# Designing a minibinder for a cupin barrel protein

The target is the Cupin 2 conserved barrel domain-containing protein from Chloroflexota.

Target sequence: MAIRELPVAITHWQGSQHPSLSTIMGIMKNEGLRPYMWSTLPNHRYGIRTHNYDKTLFVIDGTLEIHLPDSNKIVHLRSGDRITIPASVRHMTVVGATGAKCVEASIQRTRRRQ

Starting binder sequence: MLREFYYYRKDGRPLRVTLYLNEDGILIIERSPATEEEVERYEVYLNVEELEPEELRELFERILERFEEGQ

The two are predicted to dock like this:
Amino acid sequence: MAIRELPVAITHWQGSQHPSLSTIMGIMKNEGLRPYMWSTLPNHRYGIRTHNYDKTLFVIDGTLEIHLPDSNKIVHLRSGDRITIPASVRHMTVVGATGAKCVEASIQRTRRRQ
Amino acid sequence: MLREFYYYRKDGRPLRVTLYLNEDGILIIERSPATEEEVERYEVYLNVEELEPEELRELFERILERFEEGQ
């Protein structure tokens, strides 16, 4: 039996306040990242892909599904949730029924082994 | 600075992609509904529907660089 390890990292929001754009931008900038915000209409599907970098993303409003075909998993994210998708992991992002606003950044490769 | 792409989704719905900096200097990339009049006037012939926001950012930056270089 293969031991299933989720190929992505997920963190749920623990604060008592709904996360704001400025709060999440601050968190990611304190991590040394260069975040930007995006917003996408309901039910939009981004094509299946990989990246040659690690991608990290907070949902600040709405919901996302991250489909991981190689592990046959779907990760459901809502406001405050964060996902980090390592380089080379195949994924497809599907925007939820109410749309989504997210803050996203790439993680710099020169810092992976620090 | 504001950049917009207009296109039809395969199901015929008109859409817009917008890239801009807000008042705080944060890069915003939006994909939202458009009108048929906007798409008829401004349609691009690029397949942008499946592009992730980072890919849209890279596409816009390459387009801007070509205009600045006189290409």

All structures and binding outcomes here are computed predictions, not laboratory measurements.

## Trial 1: E50W

The binder replacement E50W makes predicted affinity fall sharply from the starting design's. Binder Glu50, in a loop, has a backbone hydrogen bond with target Arg49, whereas the variant cannot be placed reliably. A bulky indole may disturb the loop's shape.

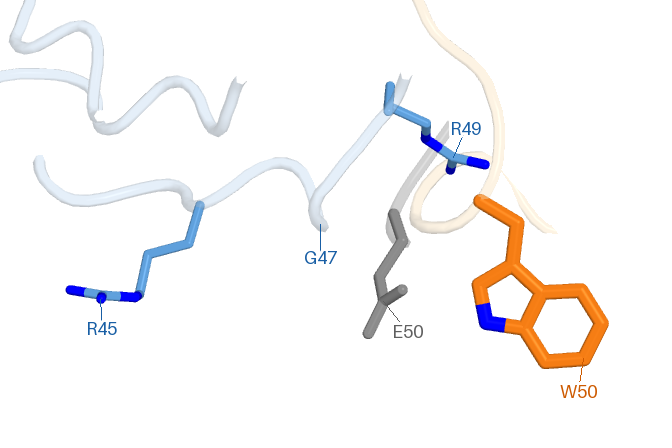
E50W near target Arg45, Gly47 and Arg49, with the old side chain gray, the new one orange and target residues blue. Dashes in these pictures mark polar contacts in a single prediction; a bond that most other predictions lack is treated as absent in the text.

## Trial 2: R9S+E30L

R9S+E30L is predicted to bind far worse than the start. Originally, binder Arg9 hydrogen-bonds to target His44 and binder Glu30 rests against target Ser39. Serine probably lacks arginine's reach, but the variant's placement is uncertain and either replacement could be responsible.

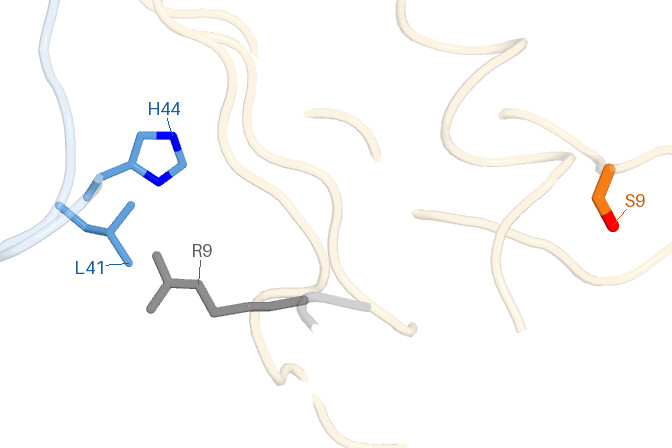
R9S, overlaid on the earlier pose, with target Leu41 and His44.

## Trial 3: E55W

With E55W, the modelled interaction gets much weaker. Binder Glu55, in the second helix, forms a salt bridge with target Arg49. Tryptophan cannot supply that negative charge, which may explain why no dependable complex emerges.

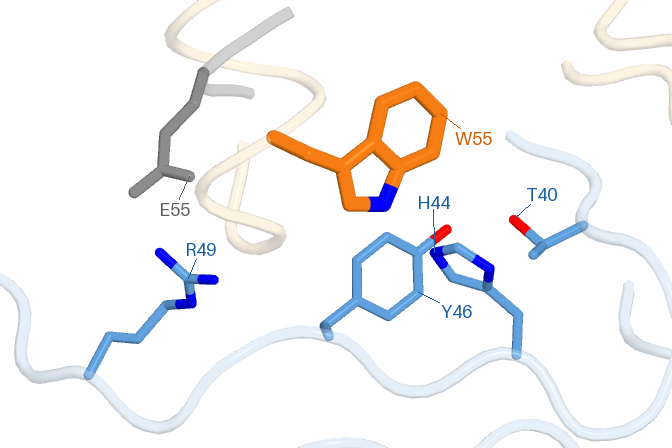
E55W, overlaid on the earlier pose, with target Thr40, His44, Tyr46 and Arg49.

## Trial 4: R9S+V17I+N22D+P33N

R9S+V17I+N22D+P33N is far inferior by the score. In the starting binder, Arg9 bonds to target His44, Pro33 lies against target Leu41, Asn22 grazes target Leu21, and Val17 has no lasting contact. The new contacts are unresolved, though polar asparagine may suit Leu41 less than proline does.

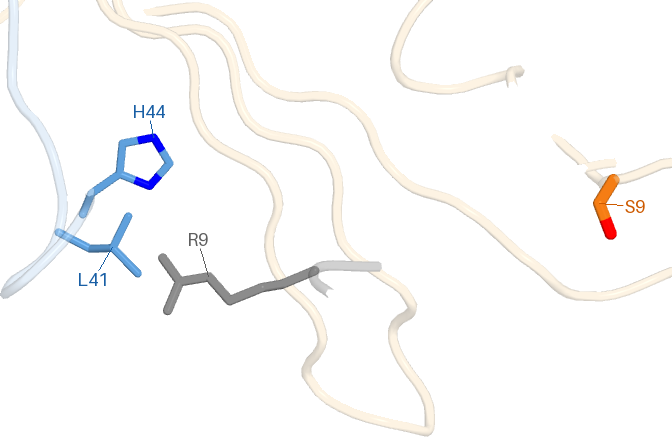
R9S, superimposed on the earlier pose, beside target Leu41 and His44.

## Trial 5: R9I+R31P+P33F+E50D

Predicted affinity decreases greatly with R9I+R31P+P33F+E50D, and the binding geometry becomes uncertain. Binder Arg31, in the third strand, pairs its backbone with target Ser39 and Leu41. Proline lacks an amide hydrogen and could break this pairing. The other replacements also put contacts with target His44, Leu41 and Arg49 at risk.

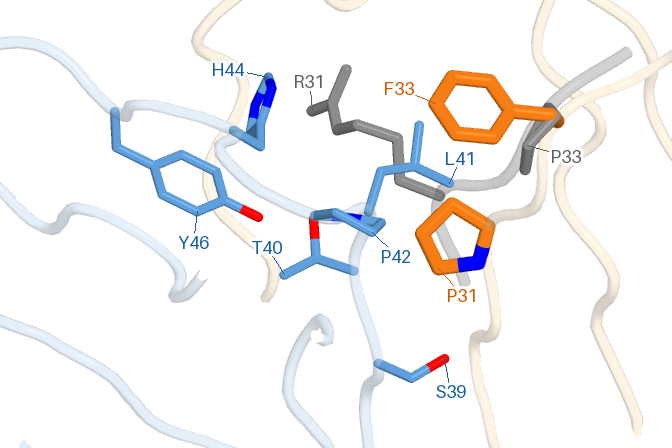
R31P and P33F with target Ser39, Thr40, Leu41, Pro42, His44 and Tyr46.

## Trial 6: P33M+E49Q

P33M+E49Q is predicted to bind much worse. Binder Pro33 originally meets target Leu41, and binder Glu49 has a backbone hydrogen bond with target His44. The variant finds no clear placement, perhaps because proline's rigidity or glutamate's charge is gone.

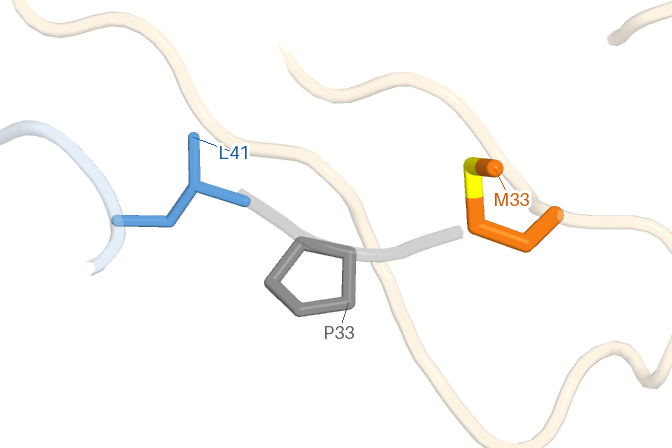
P33M, overlaid on the earlier pose, beside target Leu41.

## Trial 7: I29E+E54R

Predicted affinity falls with I29E+E54R. Binder Ile29 pairs its backbone with target Met37 and Ser39 and leans on target Tyr36, to which binder Glu54 hydrogen-bonds. The new arrangement is uncertain, but adding one charge and reversing another beside this ring is plausibly unfavorable.

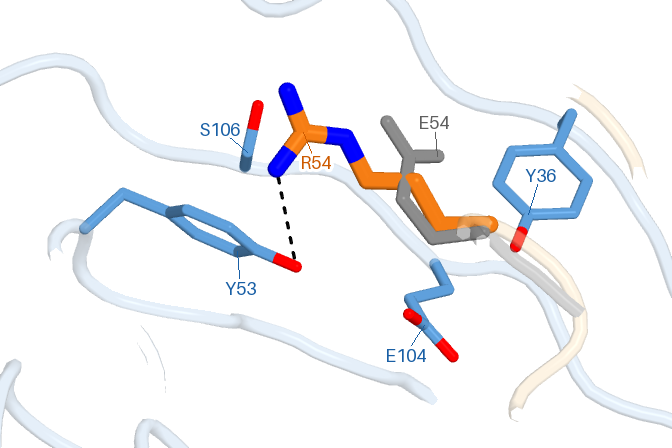
E54R with target Tyr36, Tyr53, Glu104 and Ser106.

## Trial 8: R31K+E52G

R31K+E52G makes the modelled interaction far weaker, leaving no trustworthy complex. Binder Glu52 forms salt bridges with target Arg49 and Lys55 and a hydrogen bond with target His51. Glycine has no side chain to offer them. Lysine keeps binder Arg31's charge but may fit differently against target Thr40, Leu41 and His44.

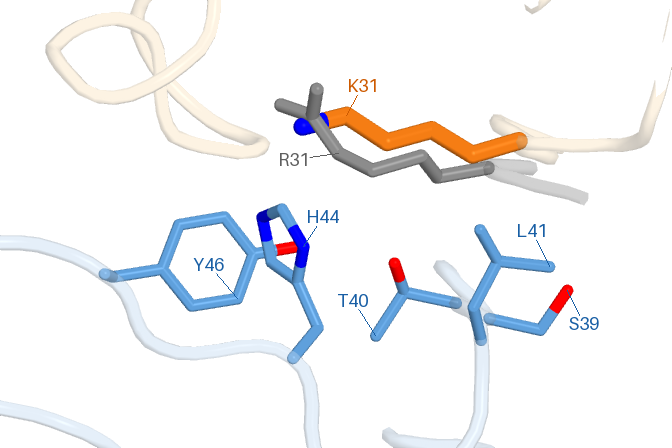
R31K with target Ser39, Thr40, Leu41, His44 and Tyr46.

## Trial 9: R13A+I28M+E50Q+E52Q

R13A+I28M+E50Q+E52Q is greatly inferior by the score, so the start remains the running best. Binder Arg13 has no stable partner, while binder Ile28 and Glu50 contact target Met37 and Arg49, respectively. The variant's contacts are unclear. Neutralizing binder Glu52 would remove its salt bridges, a likely contributor that is not tested alone.

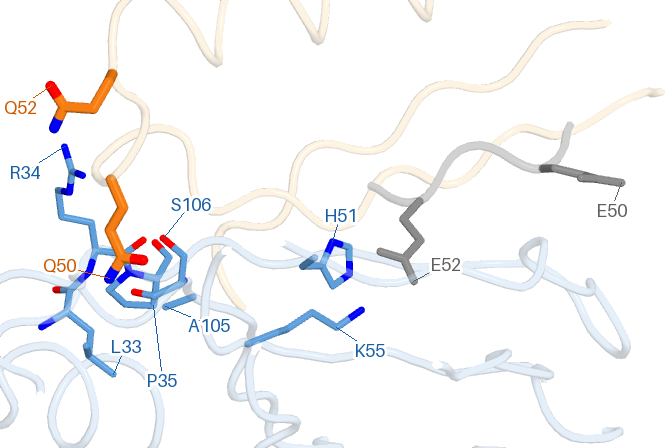
E52Q and E50Q, overlaid on the earlier pose, with target residues including His51 and Lys55.

## Trial 10: Y45N

With Y45N, predicted affinity rises sharply, and the replacement is carried forward. Neither tyrosine nor asparagine at this binder loop position touches the target consistently. Elsewhere, binder Glu54 stops resting against target Tyr36 and approaches the like-charged target Glu104. These contacts do not explain the gain, though an effect on loop conformation is possible.

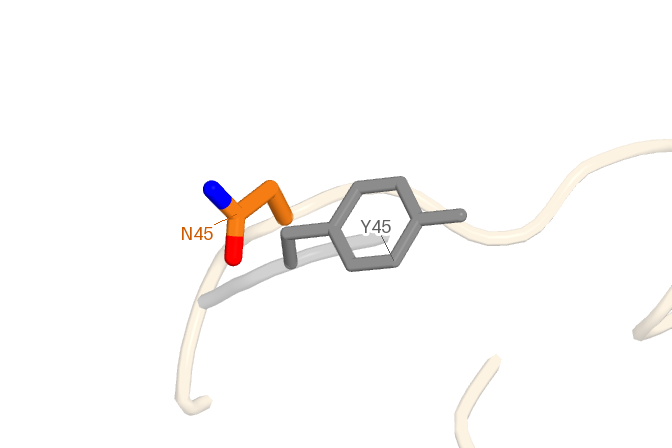
Y45N, with no target residue near enough to draw.

## Trial 11: I26S+L27I+L51H+P53I

I26S+L27I+L51H+P53I is predicted to bind far worse than the new running best. Beforehand, binder Ile26 covers target Leu21 and Met25, binder Leu27 meets target Tyr36 and Met37, and binder Leu51 brushes target Tyr46. Binder Pro53 nestles among target Tyr36, Trp38 and Tyr46. Reshaping so much nonpolar surface may be why the variant lacks a reliable placement.

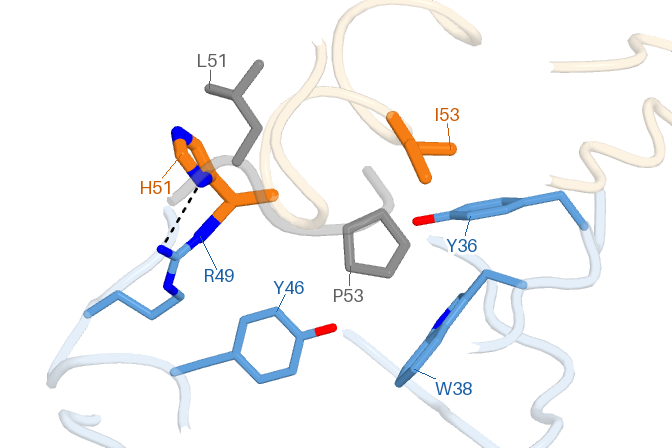
P53I and L51H with target Tyr36, Trp38, Tyr46 and Arg49.

## Trial 12: Y42H+E58R

Y42H+E58R is superior by the score, and both replacements join the running best. Binder position 42 has no persistent target contact before or after, while binder Arg58 gains only a glancing one with target Tyr53. Arginine can interact favorably with aromatic rings, but so faint a contact hardly explains the result.

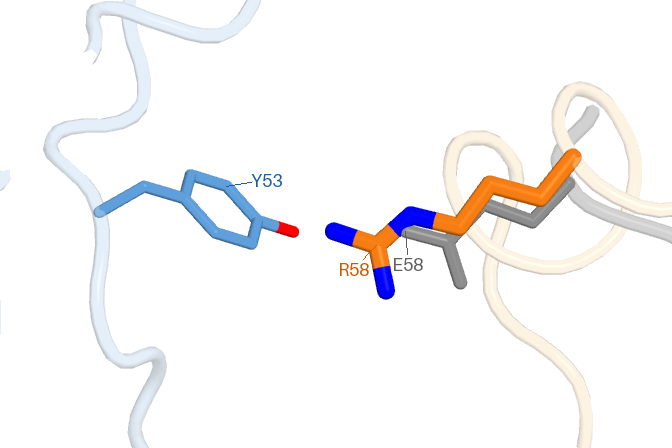
E58R beside target Tyr53.

## Trial 13: I26W

I26W leaves predicted affinity about unchanged and is not kept. Binder Trp26 retains isoleucine's contacts with target Leu21 and Met25 and adds target Ser22. Meanwhile, binder Arg31 loses a hydrogen bond to target Tyr46, and binder Arg57 nears the like-charged target Arg34. These shifts may offset the extra packing.

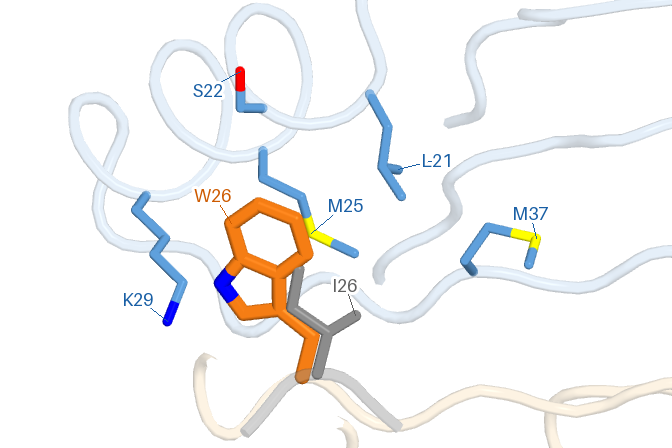
I26W with target Leu21, Ser22, Met25, Lys29 and Met37.

## Trial 14: F5I+S32E+E50D+F67I

The modelled interaction gets stronger with F5I+S32E+E50D+F67I, which becomes the running best. Binder positions 5 and 67 still lack regular target contacts, and position 32 still skims target Leu41. Binder Asp50 preserves the negative charge and the backbone hydrogen bond with target Arg49. Binder Arg31 regains its backbone bond with target Leu41, suggesting firmer strand pairing, though no single replacement can be credited.

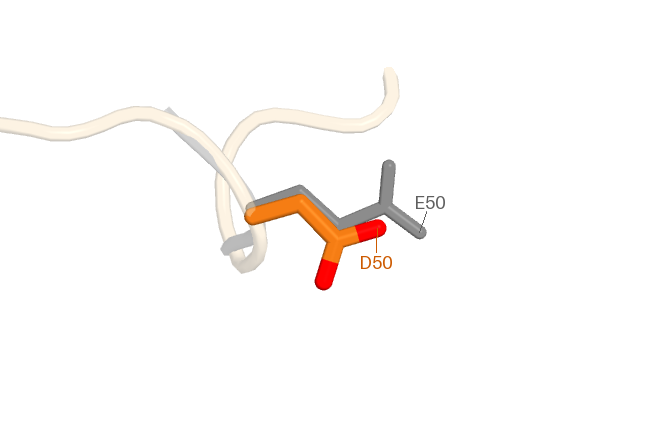
E50D, with no target residue near enough to draw.

## Trial 15: L15A+D50A

Predicted affinity decreases with L15A+D50A, and neither replacement is kept. Shortening binder Leu15 leaves little contact with target Leu41. Binder Ala50 loses the backbone bond with target Arg49, only grazing it and target Tyr46. Binder Arg31 also loses its backbone bond to target Leu41, and binder Glu54 its packing against target Tyr53. Either alanine may loosen the fit.

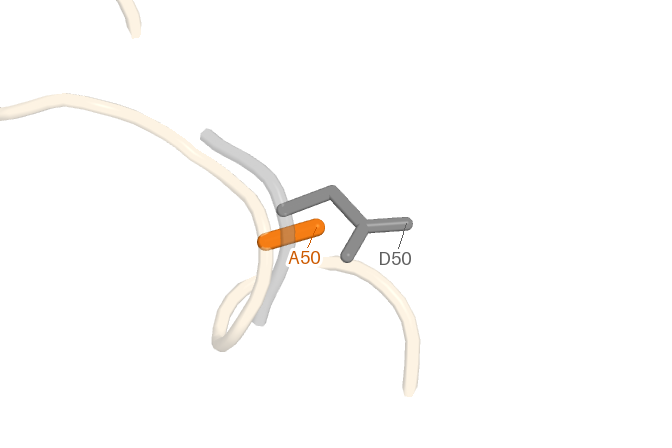
D50A, shown without target residues because none lies close enough.

## Trial 16: P33F+R41K

P33F+R41K is predicted to bind worse, so the running best stands. Binder Pro33 by now has no regular target contact, and phenylalanine there reaches target Leu41. Binder position 41 stays unengaged, while binder Glu54 loses its packing against target Tyr53. The added hydrophobic contact apparently fails to repay costs elsewhere.

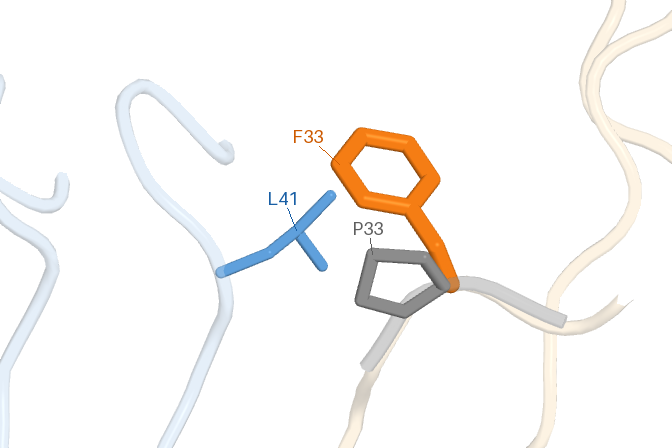
P33F beside target Leu41.

## The resulting design

The overall best comes from trial 14 and carries F5I+S32E+Y42H+Y45N+E50D+E58R+F67I. It is predicted to bind far better than the start, with a confidently modelled interface.

Final binder sequence: MLREIYYYRKDGRPLRVTLYLNEDGILIIEREPATEEEVERHEVNLNVEDLEPEELRRLFERILERIEEGQ

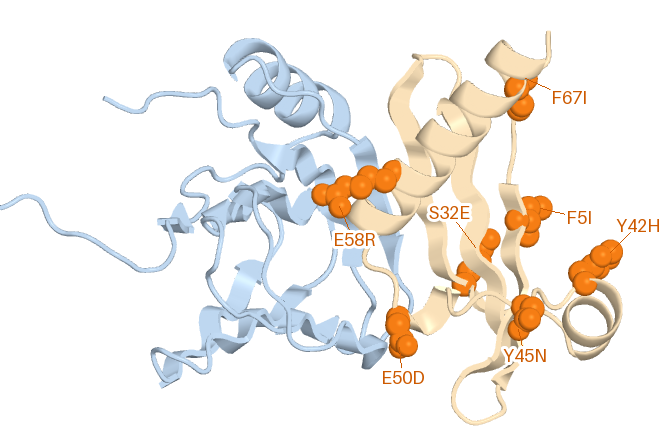
The final complex, with the target pale blue, the binder pale orange and side chains that differ from the start as orange spheres.

## What this target wants

The predictions favor a binder strand whose backbone, at positions 27, 29 and 31, pairs with target Met37, Ser39 and Leu41. Hydrophobic side chains at binder positions 26 to 29 cover target Met25, Tyr36, Met37 and Trp38. Binder Leu15 meets target Leu41, and binder Arg31 hydrogen-bonds to target Tyr46.

They also favor an acidic loop and helix start. Binder Glu52 and Glu55 form salt bridges with target Arg49, Glu52 also reaches target Lys55 and His51, and binder Asp50 holds a backbone bond with Arg49. Compact binder Pro53 fits the target's aromatic cluster, while binder Glu54 hydrogen-bonds to target Tyr36 and Ser106. Away from direct contact, asparagine is strongly preferred to tyrosine at binder position 45.

The predictions argue against tryptophan at binder positions 50 and 55. Less certainly, because the replacements come in groups, they discourage removing Glu52's charge, putting proline in the paired stretch, making its hydrophobic residues polar, and replacing binder Arg9, Pro33 or Pro53.